A tyrosine on one of the target's helices stands at the heart of this site, where the binder's CDR3 loop wraps around its ring. The target is a GTP cyclohydrolase from Helicobacter, and the binder is a 125-residue nanobody. Nothing here is measured: the structures and all effects on binding are a model's predictions.

Target sequence: MNKLFLIKITYIKPIEIVEKIRPMHRDYLKEGYKNKLLLLSGPHKEYNNKLGGIIIGKFKDMAQADNFAKNDPFYLNQTATYEIIEFEAVLFDNTLEKLFCNE

Starting nanobody: QVQLQESGGGLVQAGGSLRLSCAASGRTFSLSSMGWFRQAPGKEREFVATIFLNSGRTYYTDSVKGRFTISRDNAKNTVYLQMNSLKPDDTAVYYCAAVDTSRPSSRLTGKDFYWGQGTQVTVSS

The predicted pose of the binder on its target:
Amino acid sequence: MNKLFLIKITYIKPIEIVEKIRPMHRDYLKEGYKNKLLLLSGPHKEYNNKLGGIIIGKFKDMAQADNFAKNDPFYLNQTATYEIIEFEAVLFDNTLEKLFCNE
Amino acid sequence: QVQLQESGGGLVQAGGSLRLSCAASGRTFSLSSMGWFRQAPGKEREFVATIFLNSGRTYYTDSVKGRFTISRDNAKNTVYLQMNSLKPDDTAVYYCAAVDTSRPSSRLTGKDFYWGQGTQVTVSS
């Protein structure tokens, strides 16, 4: 059974460095979508004086989510730190049911 | 524990080639990727190339695309960096790195990297 995970990326390098790595990061995420692991991702607005991004994906377990995050070009380039949180879709818009409950 | 040992560094003229090797020993079955970083004097260590050990997928920093090729010999737990068309700007200490995914974590802070001792590459004009 696939479970829902939020992966919060926090940049730890200047934005100029992040922008150089971003194309590789986006190419990597396209693979995640092709493999039906990712549902949604994007940069977030400034939060607690930090920039970063959010990824929502479906992974078998924390080990799979961890492996996915550790292979991200942002992580490989030591550009960001990550927080990985499993969650349950208890309530959601009906249009999202197939995304969250499709096992 | 994983130990990484680099070799193949040296002095080469601009336009020349070198091949770096990184041999991994110890608990290598848990490694997800291996790759190369470099650090020039007075600069931060920067990513060069990585290879994913399951898929063989590779990534390169823009400044080396088309000139450097990373590859792996699975039988020897060894990763290579073939460096062609070398430029003086490629002068740096090159470090092998490996990422371990055997211990999943909800917080990724870079502590799961293993590093080699480094090998000097000097490209003269």

Numbering runs sequentially along each chain, without an antibody scheme. That tyrosine is the target's Tyr75. CDR3 also reaches the target's helical Asp66 and Lys70 and the strand from Tyr82 to Ile84, while CDR2 meets a patch around its Tyr28 and Asn71. Mutations are always in the binder, and each variant is compared with the parent, the best design so far.

## Variant 1: F52L

The binder's Phe52, in CDR2, rests against the target's Tyr28, Asn71 and Leu76. Changing it to leucine has a large positive predicted effect, and this variant becomes the parent.

Leu52 touches only Asn71. Elsewhere, the binder's Arg57 gains a salt bridge to the target's Glu31, and its Phe113 reaches Gln78. A smaller side chain may let the surrounding loops settle better.

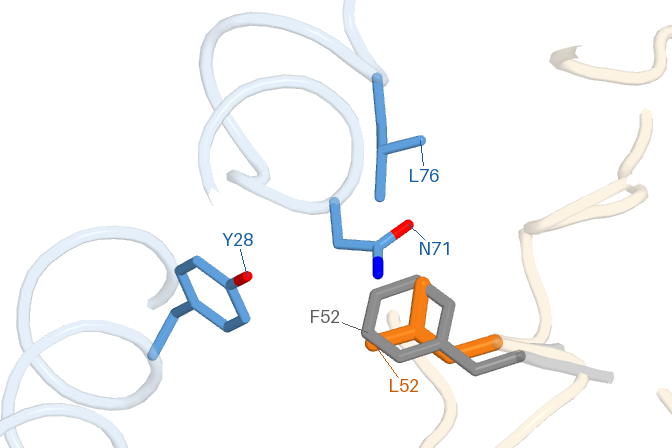
F52L beside the target's Tyr28, Asn71 and Leu76, with the old side chain gray, the new one orange and target residues blue. Here and below, any dashes link polar atoms that lie close in one sampled model; some don't hold up in repeat predictions, and the text doesn't count them.

## Variant 2: S32T and Y59F

Ser32 in CDR1 hydrogen-bonds to the target's Asn71, and Tyr59 in CDR2 lies on its Met24, Pro73 and Leu76. Together the mutations have a positive predicted effect, and both are carried forward.

Thr32 bonds to Asn67 as well as Asn71, Phe59 keeps the tyrosine's partners, and the binder's Thr101 gains a hydrogen bond to Asp66. Threonine may position its hydroxyl better, and phenylalanine may suit the nonpolar patch, but their contributions cannot be separated.

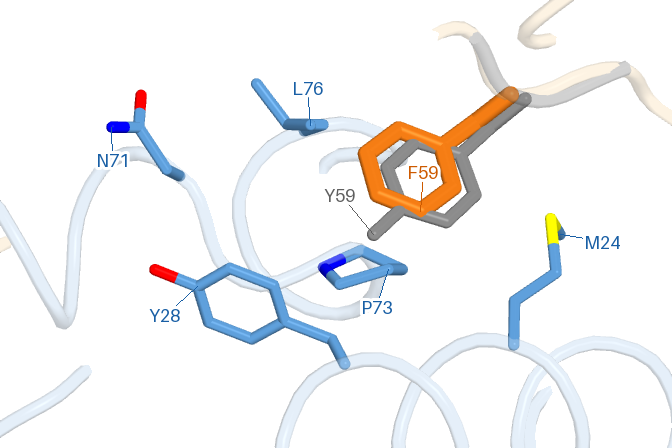
Y59F with the target's Met24, Tyr28, Asn71, Pro73 and Leu76.

## Variant 3: L52F and R103Q

Leu52 sits on the target's Asn71, while Arg103 in CDR3 only grazes Lys70. The predicted effect of this pair is strongly negative.

Phe52 regains Tyr28 and Leu76, and Gln103 remains marginal. However, the binder's Thr32 loses Asn67, Phe59 loses Leu76, and Thr101 loses Asp66. The ring may displace its neighbors, though this variant alone cannot clear Gln103.

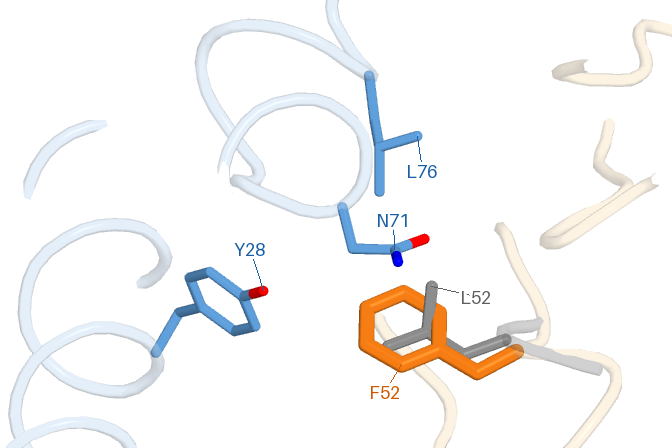
L52F with the target's Tyr28, Asn71 and Leu76.

## Variant 4: L108F

Leu108 in CDR3 fills a pocket formed by the target's Ala69, Lys70, Tyr75, Tyr82 and Ile84, and pairs its backbone with that of Tyr82. With phenylalanine here, the predicted effect is negative.

Phe108 keeps all those partners. The binder's Thr109 gains contact with Thr81, and Thr101 loses its bond to Asp66. These contacts explain little, but a rigid ring may fit the pocket less well.

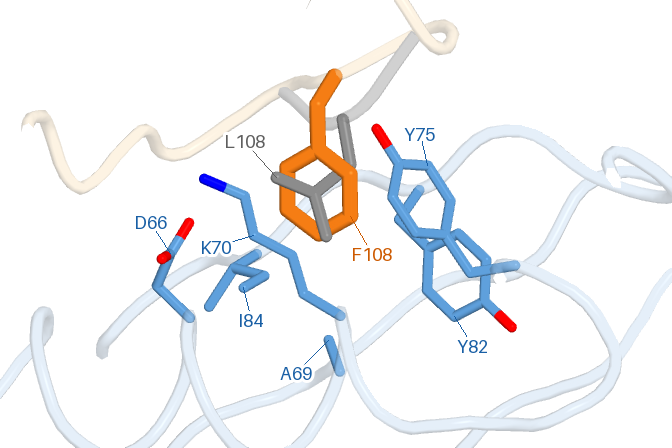
L108F among the target's Asp66, Ala69, Lys70, Tyr75, Tyr82 and Ile84.

## Variant 5: L108S and D112Y

Leu108 occupies the pocket, and Asp112 forms a salt bridge with the target's Lys70 and a hydrogen bond to Tyr75. Replacing both has a large negative predicted effect.

The model cannot place this variant with confidence. Serine would leave the pocket largely empty, and tyrosine cannot supply the charge that pairs with lysine. Either loss could be responsible.

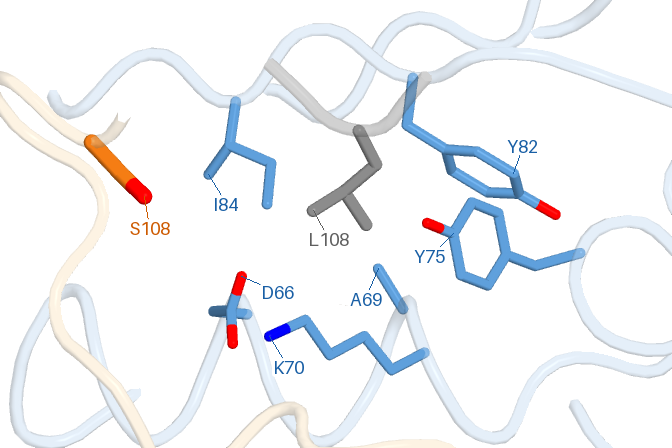
L108S, laid onto the parent's pose, near the target's Ala69, Lys70, Tyr75 and Tyr82.

## Variant 6: S105V and F113V

Ser105 hydrogen-bonds through its backbone to the target's Asp66, and Phe113 covers Tyr75, Leu76 and Gln78. For the two valines, the predicted effect is sharply negative.

No reliable binding mode emerges. Valine is probably too short to replace the ring at 113, and its branching could constrain the loop at 105, but neither mutation is tested alone.

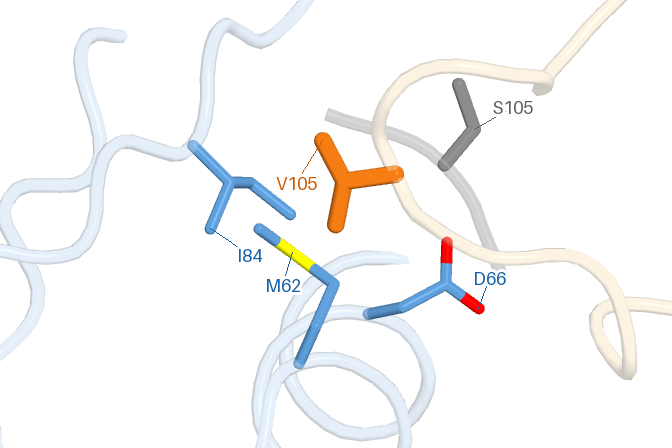
S105V, laid onto the parent's pose, with the target's Met62, Asp66 and Ile84.

## Variant 7: K111G

Lys111 in CDR3 makes only glancing contact with the target's Tyr75. Removing its side chain has a neutral predicted effect, so the parent stays.

Gly111 is equally peripheral, and the binder's Thr109 picks up Thr81. The lysine apparently contributes little, even within a loop that carries much of the interface.

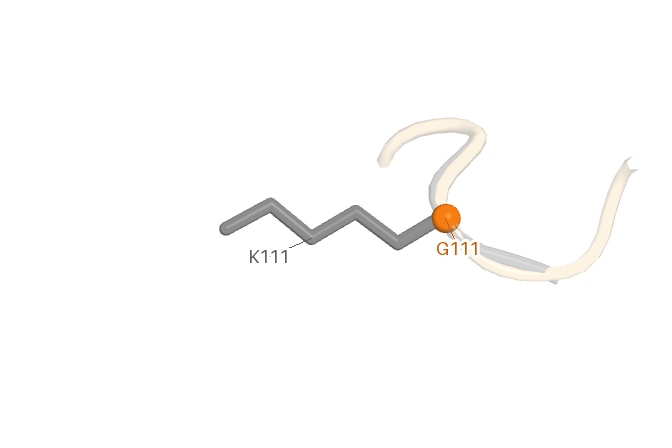
K111G, with no target residue close enough to be drawn.

## Variant 8: L108Y and T109R

Leu108 lies in the pocket beside the target's Tyr75, while Thr109 just brushes Tyr75 and Thr81. The predicted effect comes out strongly negative.

The complex is too uncertain for its contacts to be read. Tyrosine brings bulk and a hydroxyl to a mostly nonpolar pocket, and arginine adds a long charged chain next door. Either might disturb the backbone pairing with the target's strand.

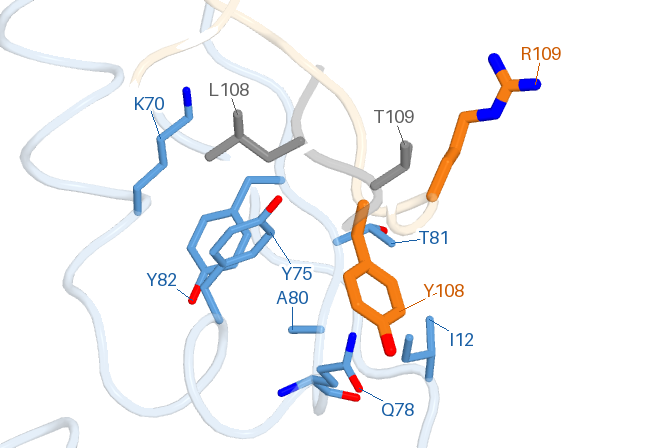
L108Y and T109R, laid onto the parent's pose, near the target's Lys70, Tyr75, Thr81 and Tyr82.

## Variant 9: L52F

Leu52, which contacts the target's Asn71, now changes to phenylalanine alone. The predicted effect is negative, and large.

Phe52 adds Tyr28. New contacts include a salt bridge from the binder's Glu44 to the target's Lys13, but Phe59 loses Leu76, Thr101 its bond to Asp66, and Phe113 its contact with Gln78. The ring is therefore enough to cause a loss like that of variant 3, probably by shifting how the nanobody sits.

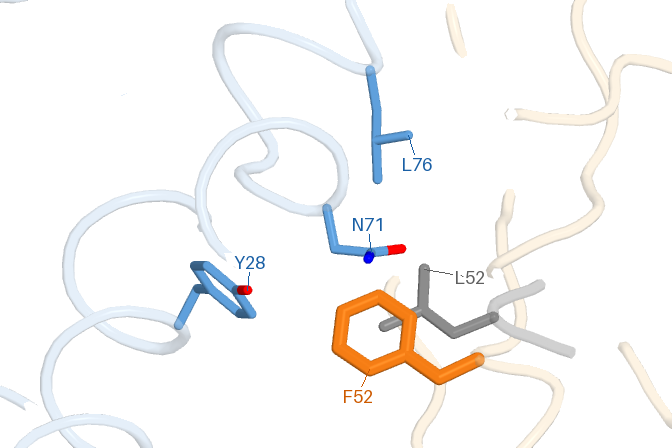
L52F next to the target's Tyr28, Asn71 and Leu76.

## Variant 10: S105D and S106G

The backbone of Ser105 bonds to the target's Asp66, and that of Ser106 pairs with Ile84. This combination gives a positive predicted effect and becomes the parent.

Gly106 keeps the Ile84 pairing and takes over the backbone bond to Asp66. Asp105 sits near that same aspartate, normally an unfavorable meeting of like charges. The binder's Thr101 loses its bond to Asp66, and Asp112 stops packing on Tyr75. Glycine's flexibility may let the turn fit better, although both mutations share the result.

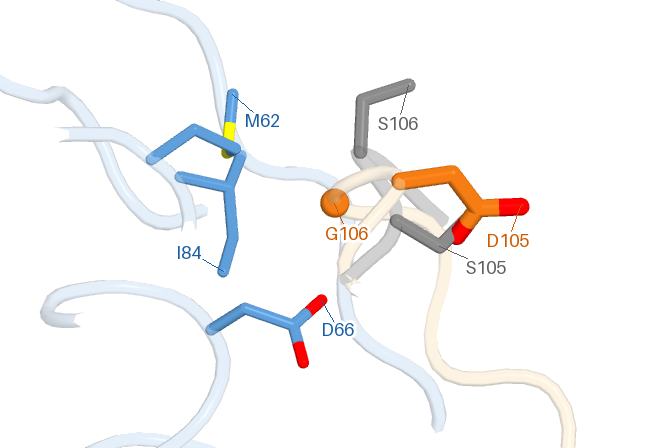
S105D and S106G with the target's Met62, Asp66 and Ile84.

## Variant 11: T101L and G106S

Thr101 now skims the target's Asp66, Asn67 and Lys70, while Gly106 bonds to Asp66 and Ile84. A strongly negative predicted effect follows from changing both.

Leu101 packs against Asn67 and Lys70. Ser106 touches Met62 and keeps Ile84, but the backbone bond to Asp66 disappears. That loss could explain the result, as could crowding by the leucine.

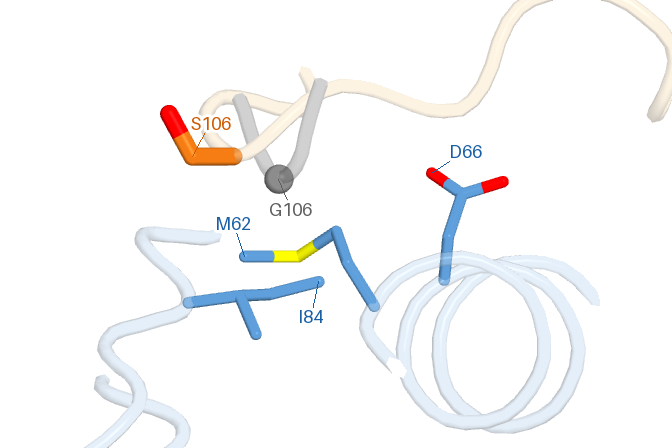
G106S with the target's Met62, Asp66 and Ile84.

## Variant 12: D105N

Asp105 holds its negative charge close to the target's Asp66. Swapping in the similarly shaped, uncharged asparagine has essentially no predicted effect, and the parent keeps aspartate.

Asn105 hardly touches Asp66, and the binder's Asp112 packs on Tyr75 again. The charge seems neither costly nor necessary, which points indirectly to glycine as the useful mutation in variant 10.

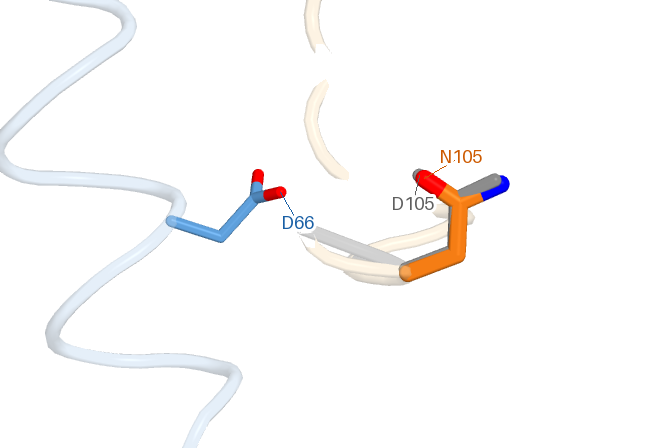
D105N beside the target's Asp66.

## Variant 13: P104T and L108Y

Pro104 rests on the target's Ala63 and Asp66, and Leu108 on Ala69, Lys70, Tyr75 and Tyr82. Here the predicted effect is heavily negative.

Thr104 leaves those partners and only grazes Met62. Tyr108 stays in the pocket and hydrogen-bonds to Asp66, but it loses Ala69, and the binder's Gly106 loses its own bond to Asp66. The larger ring, the loss of proline's rigidity, or both may distort the turn.

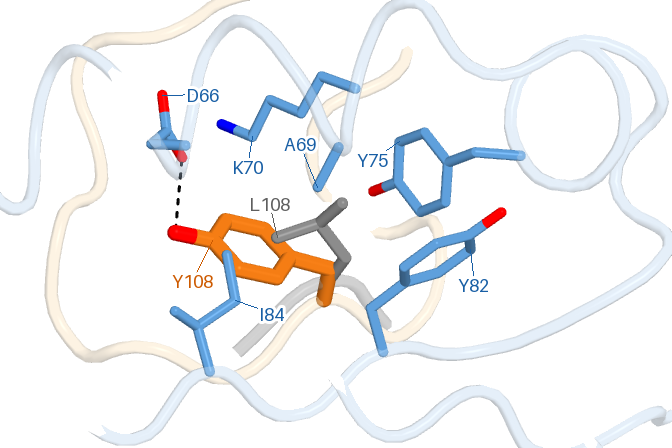
L108Y among the target's Asp66, Ala69, Lys70, Tyr75, Tyr82 and Ile84.

## Variant 14: T101Q and K111I

Both old residues are peripheral, Thr101 near the target's Asp66, Asn67 and Lys70, and Lys111 near Tyr75. Their joint replacement has a large negative predicted effect.

Gln101 bonds to the backbone of Ala63 and packs on Asn67 and Lys70, while Ile111 makes no lasting contact. Meanwhile, the binder's Thr32 loses its bonds to Asn67 and Asn71, and Asp112 stops packing on Lys70. The longer side chain at 101 may push CDR1 away, though isoleucine could also reshape CDR3.

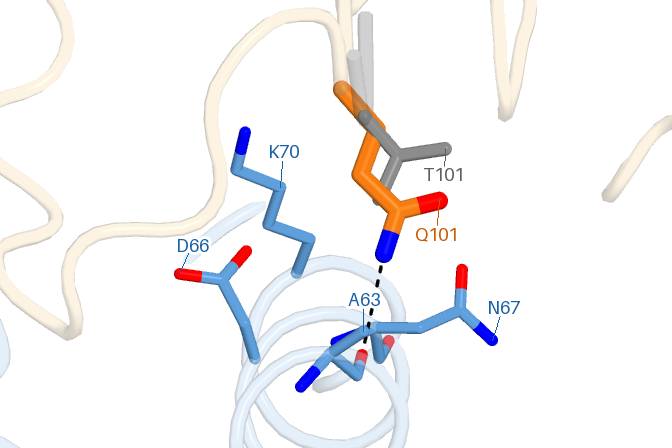
T101Q with the target's Ala63, Asp66, Asn67 and Lys70.

## Variant 15: G106I

Gly106 uses its backbone to hold the target's Asp66 and Ile84. With isoleucine in its place, the predicted effect is strongly negative.

Like serine, Ile106 touches Met62 and keeps Ile84 but gives up Asp66. Contacts regained by the binder's Thr101, Leu108 and Asp112 do not compensate. This single mutation suggests that the turn fits best with no side chain at 106.

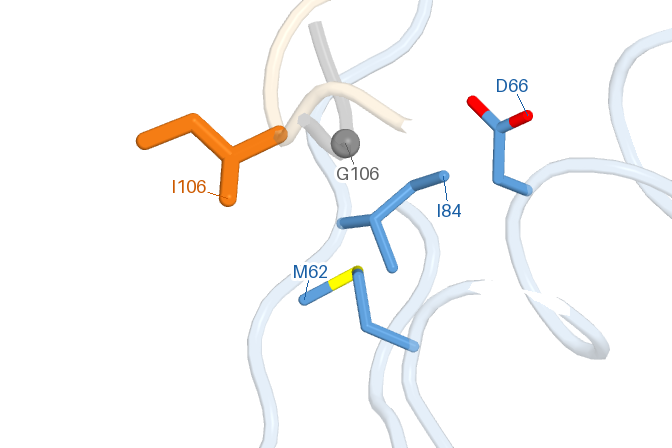
G106I with the target's Met62, Asp66 and Ile84.

## Variant 16: F59L

In the current parent, Phe59 spans the target's Met24, Tyr28, Pro73 and Leu76. Leucine brings a negative predicted effect.

Leu59 retains only Met24 and Pro73, so this broad patch probably needs the reach of a ring. The same exchange that helps at position 52 is unfavorable here.

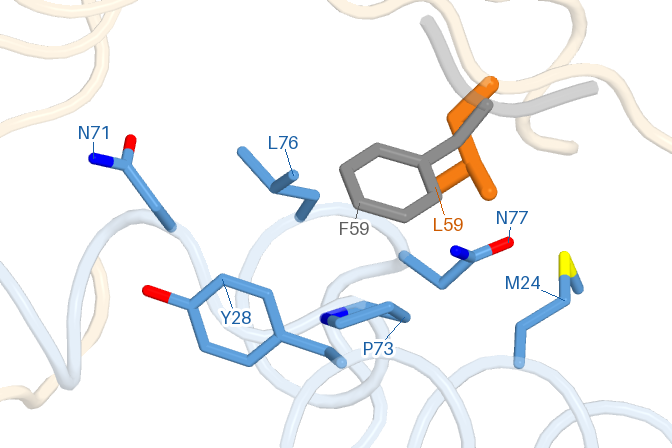
F59L with the target's Met24, Tyr28, Pro73 and Leu76.

## Variant 17: L108P and F113L

Leu108 fills the pocket and pairs with the target's Tyr82, while Phe113 lies across Tyr75, Leu76 and Gln78. The pair's predicted effect is negative by a wide margin.

The model finds no dependable placement. Proline lacks the backbone amide hydrogen used in strand pairing, and leucine covers less surface than phenylalanine, so both are plausible causes.

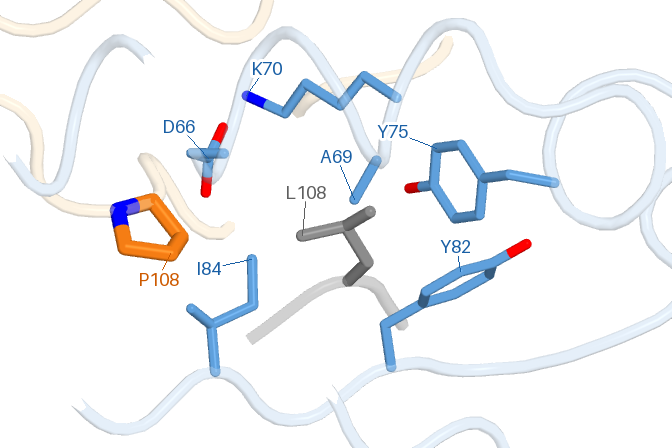
L108P, laid onto the parent's pose, near the target's Ala69, Lys70, Tyr75 and Tyr82.

## Variant 18: R103F and P104D

Arg103 lightly touches the target's Lys70, and Pro104 sits on Ala63 and Asp66. Mutating them together produces a large negative predicted effect.

The binding geometry becomes uncertain. Aspartate would loosen the turn and add another negative charge near the target's Asp66, while phenylalanine might be left exposed to solvent. Their shares are unknown.

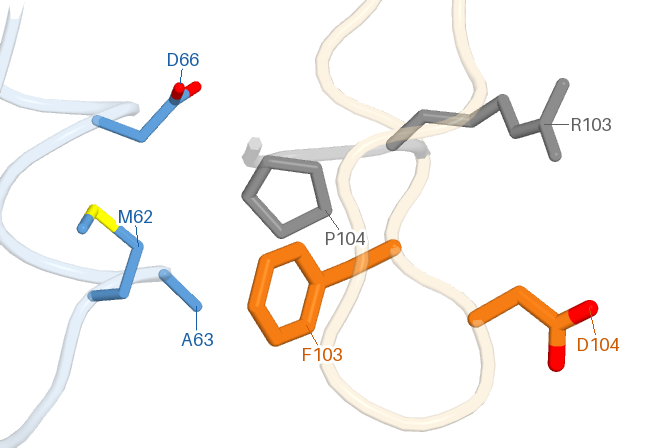
R103F and P104D, laid onto the parent's pose, with the target's Met62, Ala63 and Asp66.

## Variant 19: L108M

Leu108 contacts the target's Ala69, Lys70, Tyr75 and Tyr82. For methionine, also nonpolar but longer and unbranched, the predicted effect is negative.

Met108 keeps these partners and the backbone pairing, and adds Asp66 and Ile84. The contacts alone do not account for the loss. As with phenylalanine, leucine's compact shape may simply fit better.

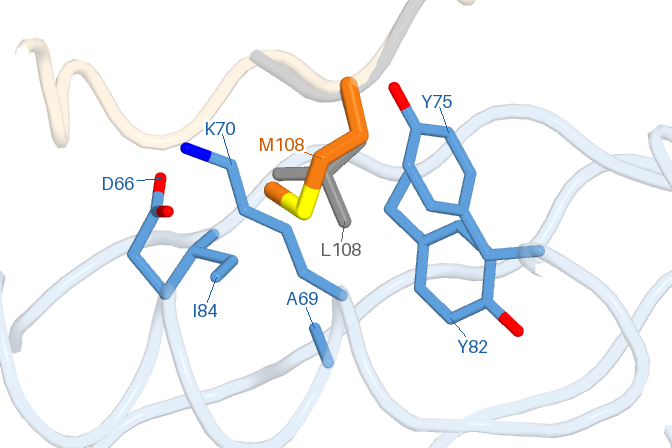
L108M among the target's Asp66, Ala69, Lys70, Tyr75, Tyr82 and Ile84.

## What this target wants

The best design is variant 10, which carries S32T, F52L, Y59F, S105D and S106G. Its modelled interface is confident, and its predicted binding is much better than that of the starting nanobody.

Final sequence: QVQLQESGGGLVQAGGSLRLSCAASGRTFSLTSMGWFRQAPGKEREFVATILLNSGRTFYTDSVKGRFTISRDNAKNTVYLQMNSLKPDDTAVYYCAAVDTSRPDGRLTGKDFYWGQGTQVTVSS

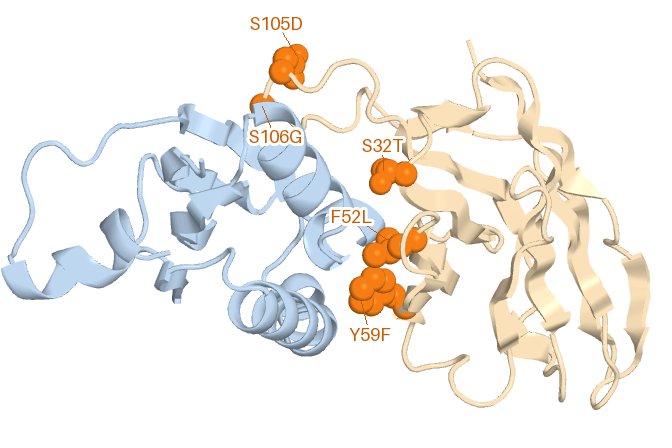
The final complex, with the target pale blue, the binder pale orange and side chains that differ from the start as orange spheres.

In CDR3, the predictions favor leucine at 108, in the pocket by the target's Tyr75, and glycine at 106, whose backbone holds Asp66 and Ile84. Around them, the binder's Arg107 pairs with Glu83, Asp112 pairs with Lys70, Pro104 rests on Ala63, and Phe113 covers Tyr75 and Leu76. These look worth keeping, although none is mutated alone. Position 105 accepts aspartate or asparagine, and 111 tolerates glycine.

In CDR2, the predictions favor leucine at 52, against the target's Asn71, and an aromatic ring at 59, across the patch from Met24 to Leu76. In CDR1, a small hydroxyl-bearing residue at 32 suits the target's Asn67 and Asn71.

They disfavor phenylalanine at 52, a side chain at 106, a smaller residue at 59 and every replacement tried at 108. Larger residues at 101 are also suspect, though only on evidence from paired mutations. On this target, added contacts tend to be a poor trade when they disturb the fit of neighboring residues.